Designing a minibinder against ribosomal protein bS6

The target is small ribosomal subunit protein bS6 from an unclassified Marinitoga.

Target sequence: MKERIYEVMFIVSPELSEENRNNEVEKVKNWIEEKVGGEIQHWERWGMRKLAYRTHQGYTEGDYTWGIFKATPDKVNALDGLFRINSQNTFRWQVFRREDLEKAEKIKQKKVEENKEVVVEEPVNSEE

Starting binder sequence: MDEEFKEALDELYEQLDYVKKNYSESEASMLFRIAFFSYLIAFGNYEYNQEVYSELIDYWNSN

Folding the sequences together gives this model.
């Protein structure tokens, strides 16, 4: 089964203390690694940021985290259920497939194969 | 696509252009995603979210 590249962004409740927000971020990371079996490629804590609009809960800010991971599509579906159960702590989330990153990786792999042939003959001219 | 959604999307495209021009790639990428996610909080439509995001990403990658 072919792995896909996914992007996740989620917002942790501003009502939680900084320590509890940190724990929530680690909890989500553990869901991806342990329950989804995903391989994290990028993980960035962006911190407390203003929202463009007030949420139904009345929040004007939230604690943002962003990541990129590889996983199989049959396992990624479990992540939405985990977020829904935990929605009081992580009140917004989105998981998007990044087909553009998948395509870019294929082009990079194809370029590496071509450069191996060129590098054998003219290594100084390699663009890598 | 309703009119509020379309108008917010047009504003987002203007923000993308500004941010890409005036910030480093890593900062611009972060600001772009924060803006889009704020948009989803306000105007999100689950039926369109992946397609809208894919189009935004294609636009971003083309500029």
């Amino acid at each position: 089964m072919k792995e896909r590249i996914y992007e996740v962004m989620f917002i942790v409740s501003p009502e939680l203390s900084e320590e509890n927000r940190n724990n929530e971020v680690e909890k989500v990371k553990n869901w991806i690694e342990e329950k989804v079996g995903g391989e994290i490629q990028h993980w960035e804590r962006w911190g407390m940021r203003k929202l463009a609009y007030r949420t139904h809960q009345g929040y004007t800010e939230g604690d943002y985290t962003w990541g990129i991971f590889k996983a199989t599509p049959d396992k990624v579906n479990a992540l939405d259920g985990l977020f829904r159960i935990n929605s009081q702590n992580t009140f917004r989330w989105q998981v998007f497939r990044r087909e553009d990153l998948e395509k870019a990786e294929k082009i990079k792999q194809k370029k590496v194969e071509e450069n191996k042939e060129v590098v054998v003959e003219e290594p100084v001219n390699s663009e890598e | 696509m309703d009119e509020e959604f379309k108008e917010a999307l047009d504003e987002l495209y203007e923000q993308l252009d500004y941010v890409k021009k005036n910030y480093s790639e890593s900062e611009a990428s972060m600001l772009f995603r924060i803006a889009f996610f704020s948009y989803l909080i306000a105007f999100g439509n689950y039926e369109y979210n992946q397609e809208v995001y894919s189009e935004l990403i294609d636009y971003w990658n083309s500029n």

All structures and binding outcomes here come from computation, and none has been measured.

1. Ile34Thr + Phe43Trp probably leaves the binder holding the target about as tightly as before. On helix 2, Ile34 lies against the target's Trp46, Arg49 and Tyr64, whereas the smaller Thr reaches only Trp46. Trp43 gives up the contact Phe43 makes with target Tyr53. These contacts seem dispensable here, and the starting design remains the baseline.

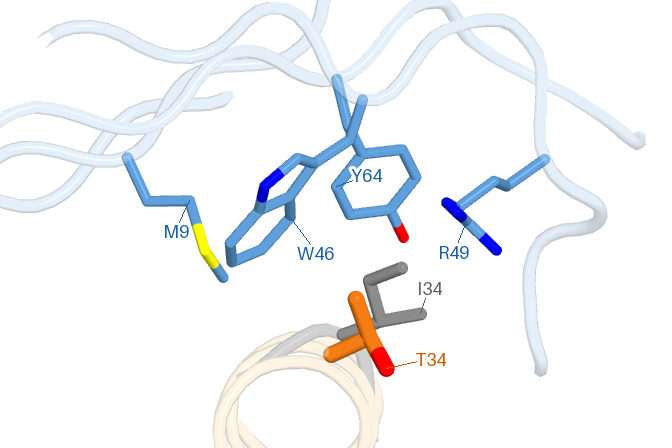
Ile34Thr near Trp46, Arg49 and Tyr64, with the old side chain gray, the new one orange and target residues blue. Dashes in these pictures mark polar contacts in a single prediction; some don't hold up in repeat predictions, and the text doesn't count them.

2. Phe37Asp + Ser38Met: a far worse predicted binder, with no reliable placement on the target. Phe37 sits in a largely hydrophobic patch that includes target Met9, Ile11 and Tyr64, and Ser38 hydrogen-bonds to that tyrosine. Burying a carboxylate there is plausibly costly, though either swap could be responsible.

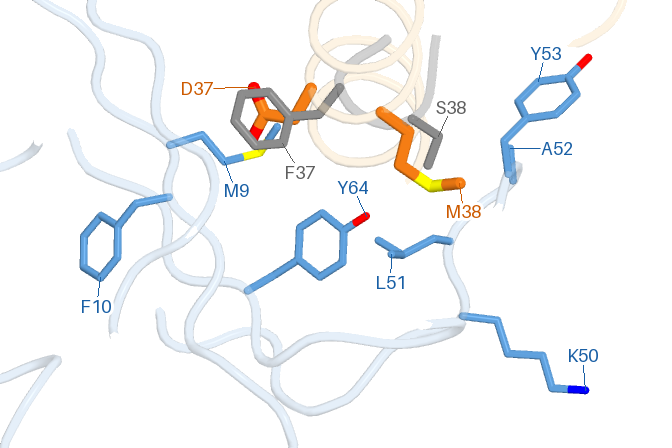
Phe37Asp + Ser38Met laid onto the earlier pose, near target Met9, Ala52 and Tyr64.

3. The predicted outcome of Ile57Arg is a loss of binding, and the pose becomes uncertain. Ile57, on helix 3, rests against target Arg98 and Asp100. An arginine could in principle pair with the aspartate, but repulsion from Arg98 and lost nonpolar packing may matter more.

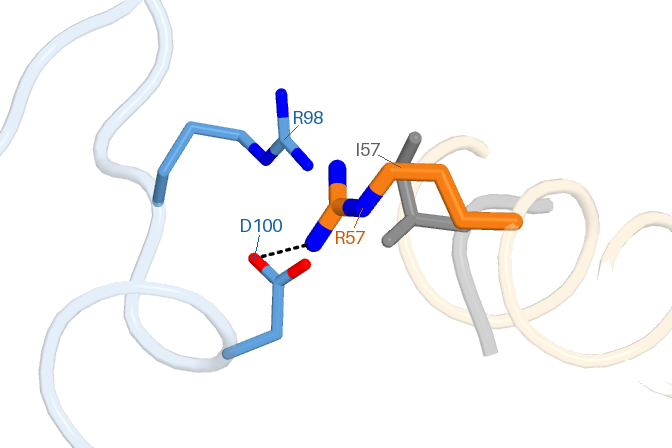
Ile57Arg beside target Arg98 and Asp100.

4. Ser26Lys + Phe37Met + Ile57Leu probably tightens binding, and becomes the baseline. Flexible Met37 keeps all of the phenylalanine's target partners except Phe10. Leu57 retains target Arg98 but leaves Asp100, which also loses its hydrogen bond to binder Asn61. Position 26 makes no lasting contact either way. A better fit of the hydrophobic side chains is possible, but no single swap can take the credit.

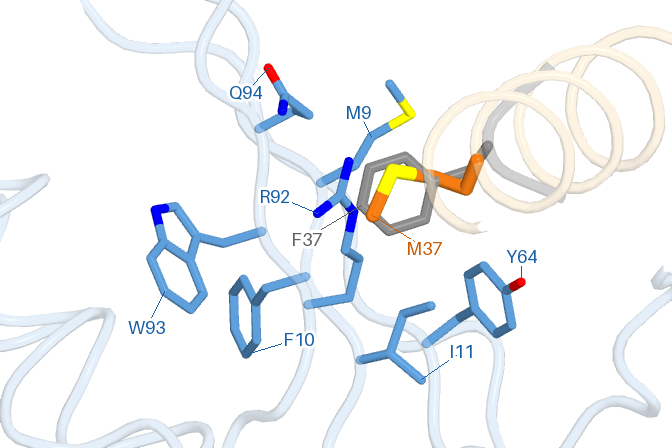
Phe37Met among target Met9, Phe10, Ile11, Tyr64 and Arg92.

5. Val19Phe + Ser38Glu: a better binder by prediction, and the new baseline. Position 19, on helix 1, stays clear of the target. Ser38 hydrogen-bonds to the backbone of target Ala52, while the longer Glu lies against both Ala52 and Tyr53 in that loop. Binder Met37 and Leu40 shed some contacts, so the interface does not clearly explain the gain.

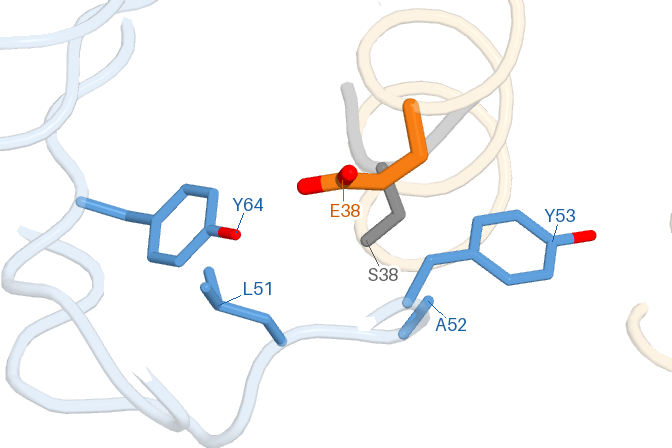
Ser38Glu beside target Ala52, Tyr53 and Tyr64.

6. The expected outcome of Leu31Phe + Ala35Ile is weaker binding. Both positions are on helix 2. Phe31, like the leucine, only grazes target Arg49, and Ile35 adds a contact with target Ala52. The extra bulk may crowd the edge of the interface, although the contacts show no obvious fault.

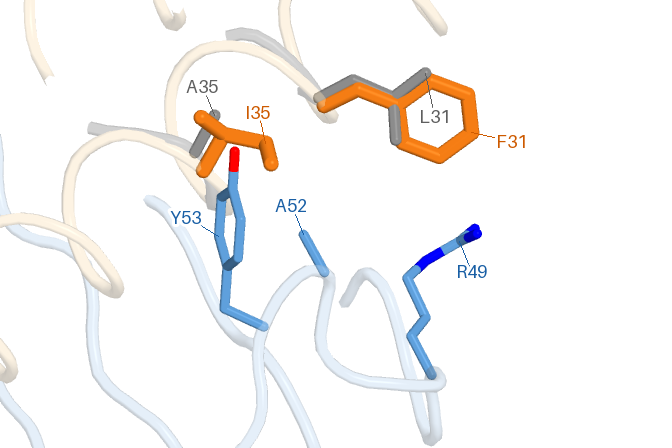
Leu31Phe + Ala35Ile near target Arg49, Ala52 and Tyr53.

7. Leu40Arg + Gln50Asn probably loosens binding greatly. Both new residues still touch target Phe96, but the shorter Asn50 loses the glutamine's packing against target Arg97 and its hydrogen bond to that residue's backbone. Binder Asn49 also slips off Phe96. The missing bond, or a charge replacing leucine beside the ring, could account for the drop.

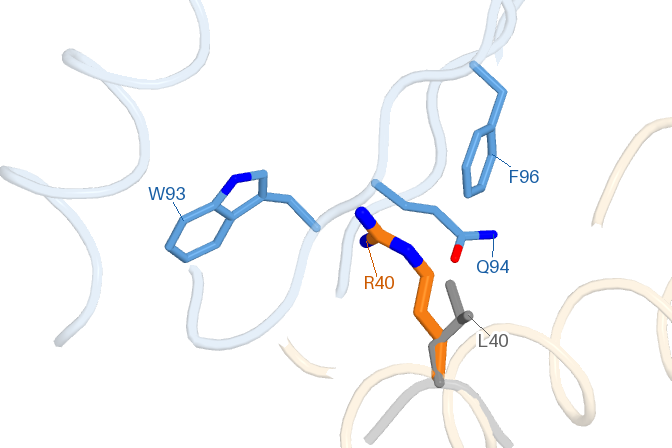
Leu40Arg near target Trp93, Gln94 and Phe96.

8. Asn63Gln: a worse binder in the model. This is the binder's last residue, and neither amide stays in contact with the target, so the contacts offer no explanation.

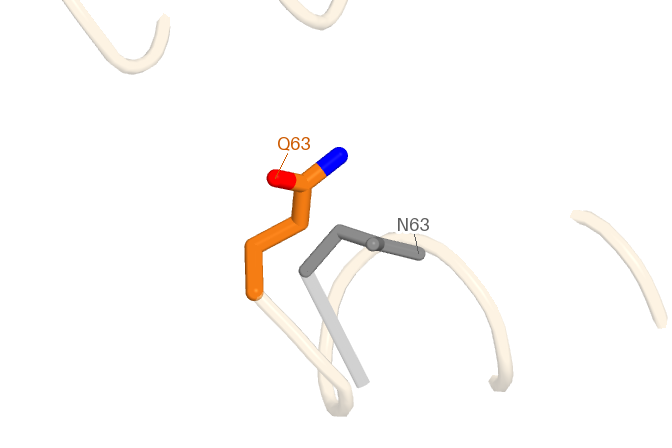
Asn63Gln, with no target residue close enough to be drawn.

9. The computed outcome of Met37Tyr + Leu57Phe is a large loss of binding, with no dependable pose. Met37 nestles against target Met9 and Ile11, and Leu57 against target Arg98. Rigid rings may fit these sites poorly. Since Phe is tolerated at 37 in the starting design, any trouble there may involve tyrosine's hydroxyl.

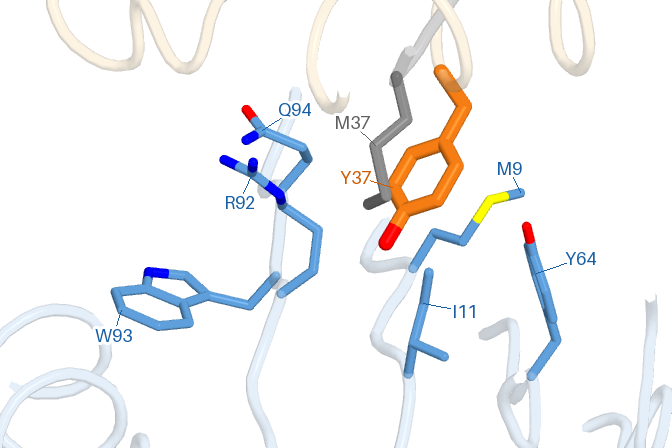
Met37Tyr among target Met9, Ile11, Tyr64 and Arg92.

10. Ile41Ala probably leaves binding about as tight, and the baseline stands. On helix 2, Ile41 touches target Arg92, while Ala touches target Tyr53 instead, and binder Met37 gains a backbone hydrogen bond to Arg92. These small adjustments may offset the lost bulk.

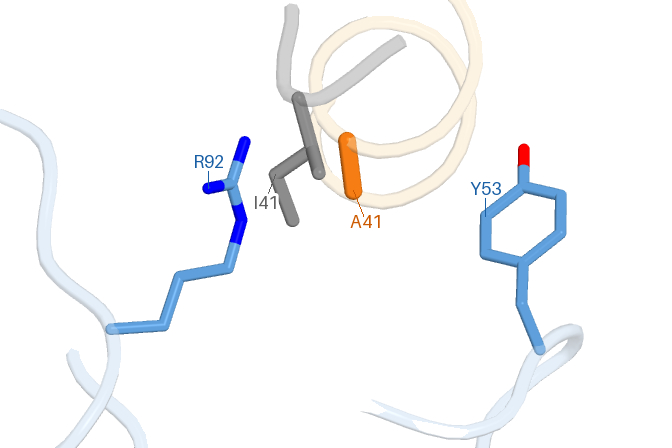
Ile41Ala between target Tyr53 and Arg92.

11. Asn49Glu + Ser54Asn: a better predicted binder, carried forward as the baseline. On helix 3, Glu49 keeps the asparagine's contact with target Phe96, and Asn54 just brushes target Arg97, which the serine does not steadily reach. A negative charge may suit this arginine-bearing stretch of the target, but no salt bridge appears and the swaps are not separated.

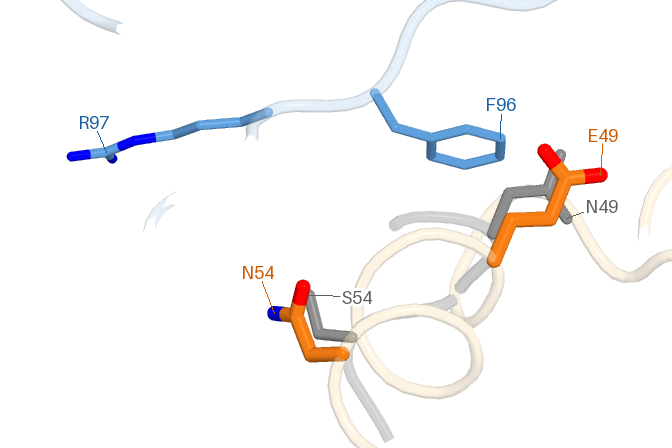
Asn49Glu + Ser54Asn near target Phe96 and Arg97.

12. The predicted outcome of Ile41Ala on this new baseline is no real change in binding. Here Ile41 contacts both target Tyr53 and Arg92, whereas Ala only skims Arg92. Two neutral results suggest that this side chain contributes little. Ile41 stays.

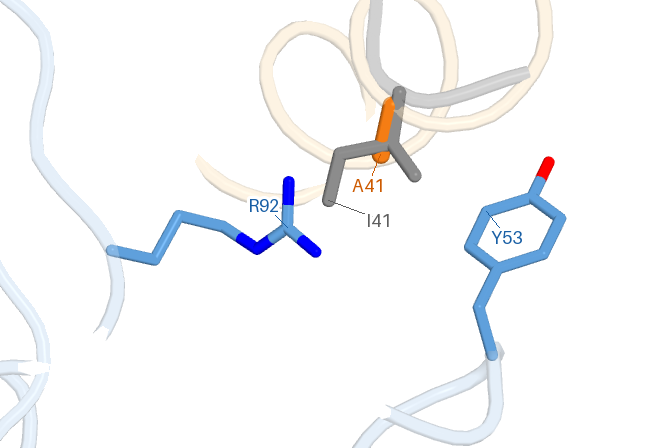
Ile41Ala with target Tyr53 and Arg92.

13. Ile34Val + Asn54Gly + Leu57Ala probably weakens binding sharply, and the model cannot place the variant with confidence. The swaps trim side chains facing target Trp46 and Tyr64, Arg97, and Arg98, respectively. Glycine also tends to destabilize helices, so both packing and the binder's fold may suffer.

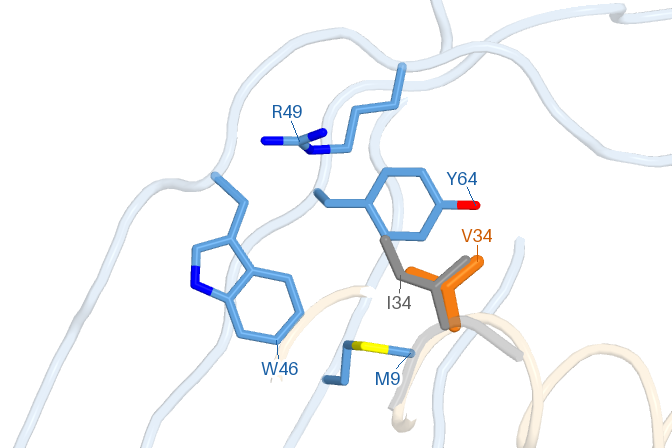
Ile34Val laid onto the earlier pose, near target Trp46, Arg49 and Tyr64.

14. Arg33His + Ile34Ala + Ile41Val: a much worse binder by prediction. Arg33, on helix 2, forms a salt bridge with target Glu7, which His replaces with a hydrogen bond while also touching target Met9. Ala34 loses target Trp46, Val41 loses target Tyr53, and the binder's own Tyr53 stops packing against Glu7. Because position 41 tolerates even Ala, the changes at 33 and 34 are the likelier causes.

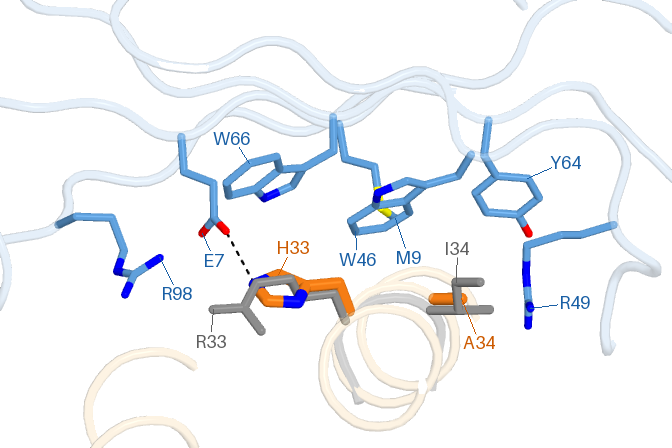
Arg33His + Ile34Ala near target Glu7, Met9, Trp46 and Tyr64.

15. The modelled outcome of Ile34Val + Gln50Ile + Leu57Ala is a large loss of binding, with an unreliable pose. Isoleucine lacks the amide that glutamine can offer to the backbone of target Arg97, and Ala57 has little to set against target Arg98. Ile34Val and Leu57Ala also occur in variant 13, which casts suspicion on them without isolating either.

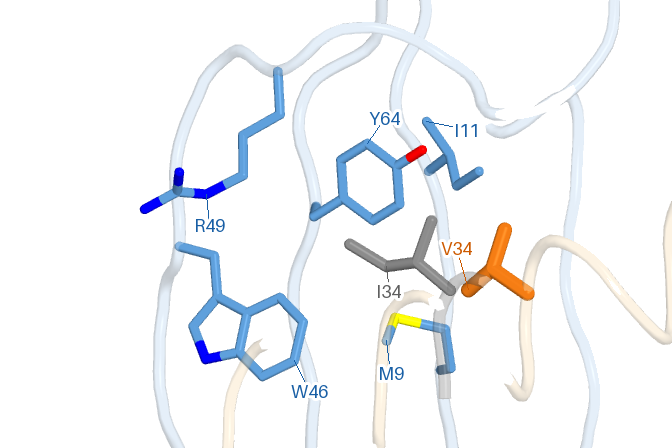
Ile34Val near target Met9, Trp46, Arg49 and Tyr64.

16. Glu27Lys probably strengthens binding, and becomes the baseline. Neither residue at this helix 2 position steadily touches the target, but binder Asn61 regains its hydrogen bond to target Asp100. The charge reversal presumably acts indirectly, through long-range electrostatics or a shift in the binder's helices.

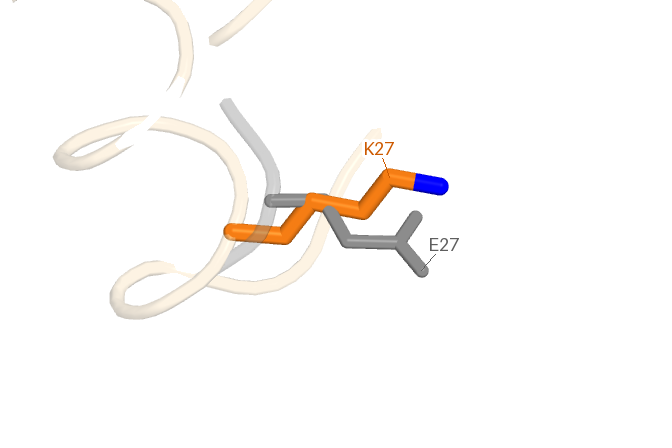
Glu27Lys, with no target residue near enough to be shown.

17. Met37Val: a worse predicted binder. Valine keeps target Met9, Arg92 and Gln94 but no longer reaches Ile11 or Tyr64. Binder Glu38 gains a hydrogen bond to the backbone of target Ala52, evidently without making up the difference. This single swap suggests that the patch needs a longer hydrophobic side chain.

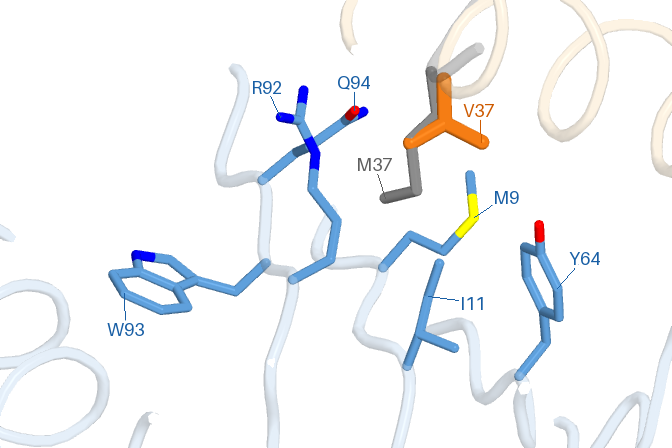
Met37Val among target Met9, Ile11, Tyr64, Arg92 and Gln94.

18. The expected outcome of Glu38Asp is a large loss of binding. Asp keeps the contact with target Ala52 and adds hydrogen bonds to its backbone and to target Tyr64, while nearby binder residues gain packing. The contacts therefore do not explain the loss. Perhaps the shorter side chain holds its charge too far from water, and aspartate is also a poorer helix former.

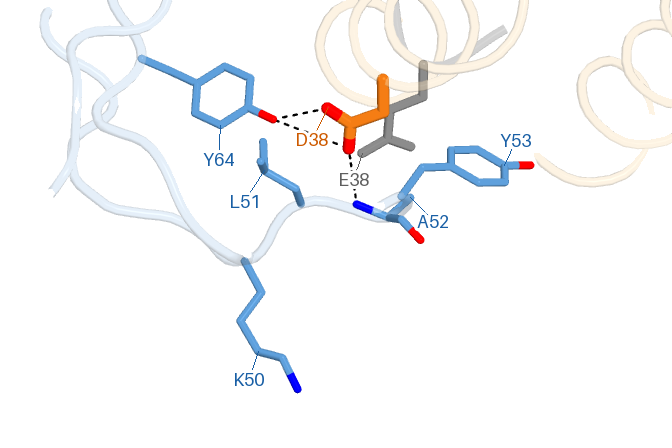
Glu38Asp beside target Ala52, Tyr53 and Tyr64.

19. Ile34Phe + Met37Trp probably leaves the binder holding the target far less tightly. Phe34 loses target Trp46, and Trp37 trades target Tyr64 for Trp93. Two large rings one helical turn apart may keep helix 2 from settling against the target's strands.

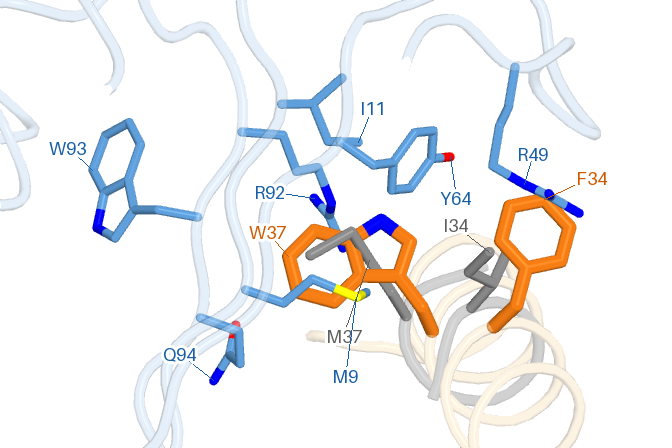
Ile34Phe + Met37Trp near target Met9, Ile11, Arg49, Tyr64 and Trp93.

The best design is variant 16, which carries Val19Phe + Ser26Lys + Glu27Lys + Phe37Met + Ser38Glu + Asn49Glu + Ser54Asn + Ile57Leu. It has a confidently modelled interface and is predicted to bind far better than the starting design.

Final binder sequence: MDEEFKEALDELYEQLDYFKKNYSEKKASMLFRIAFMEYLIAFGNYEYEQEVYNELLDYWNSN

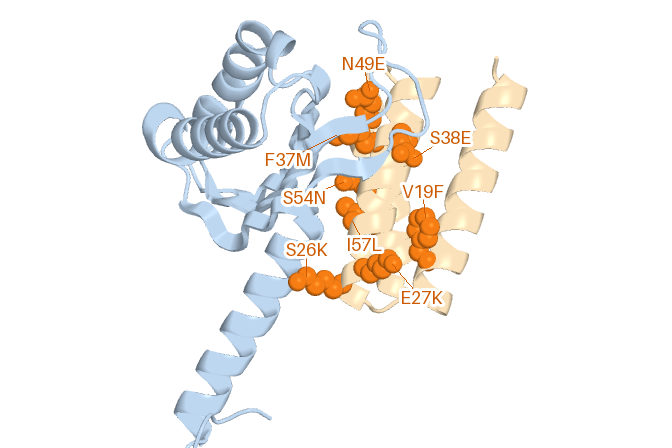
The final complex, with the target pale blue, the binder pale orange and side chains that differ from the start as orange spheres.

The predictions favor a binder that lays two helices across the target's strands. On helix 2, position 37 suits a long hydrophobic side chain, Met in the best design, reaching target Met9, Ile11 and Tyr64. Binder Met30 and Ile34 cover target Trp46 and Arg49, and Arg33 pairs with target Glu7. Beside target Ala52, position 38 does much better with Glu than Asp, while position 41 needs little bulk.

Target Phe96 is surrounded by binder Phe36, Leu40, Glu49, Gln50 and Tyr53. On helix 3, the favored design keeps Gln50 bonded to the backbone of target Arg97, Tyr53 to target Glu7 and Asn61 to target Asp100, with a medium aliphatic residue at 57 against target Arg98. Outside the interface, Lys is preferred to Glu at 27.

The clearest things to avoid, each predicted to weaken binding on its own, are Val at 37, Asp at 38, Arg at 57 and, without evident reason, Gln at 63. Combined swaps also argue, less firmly, against Asp, Tyr or Trp at 37, shrinking 34 and 57 together, and giving up Arg33 or Gln50. Added contacts alone are no guarantee of better predicted binding.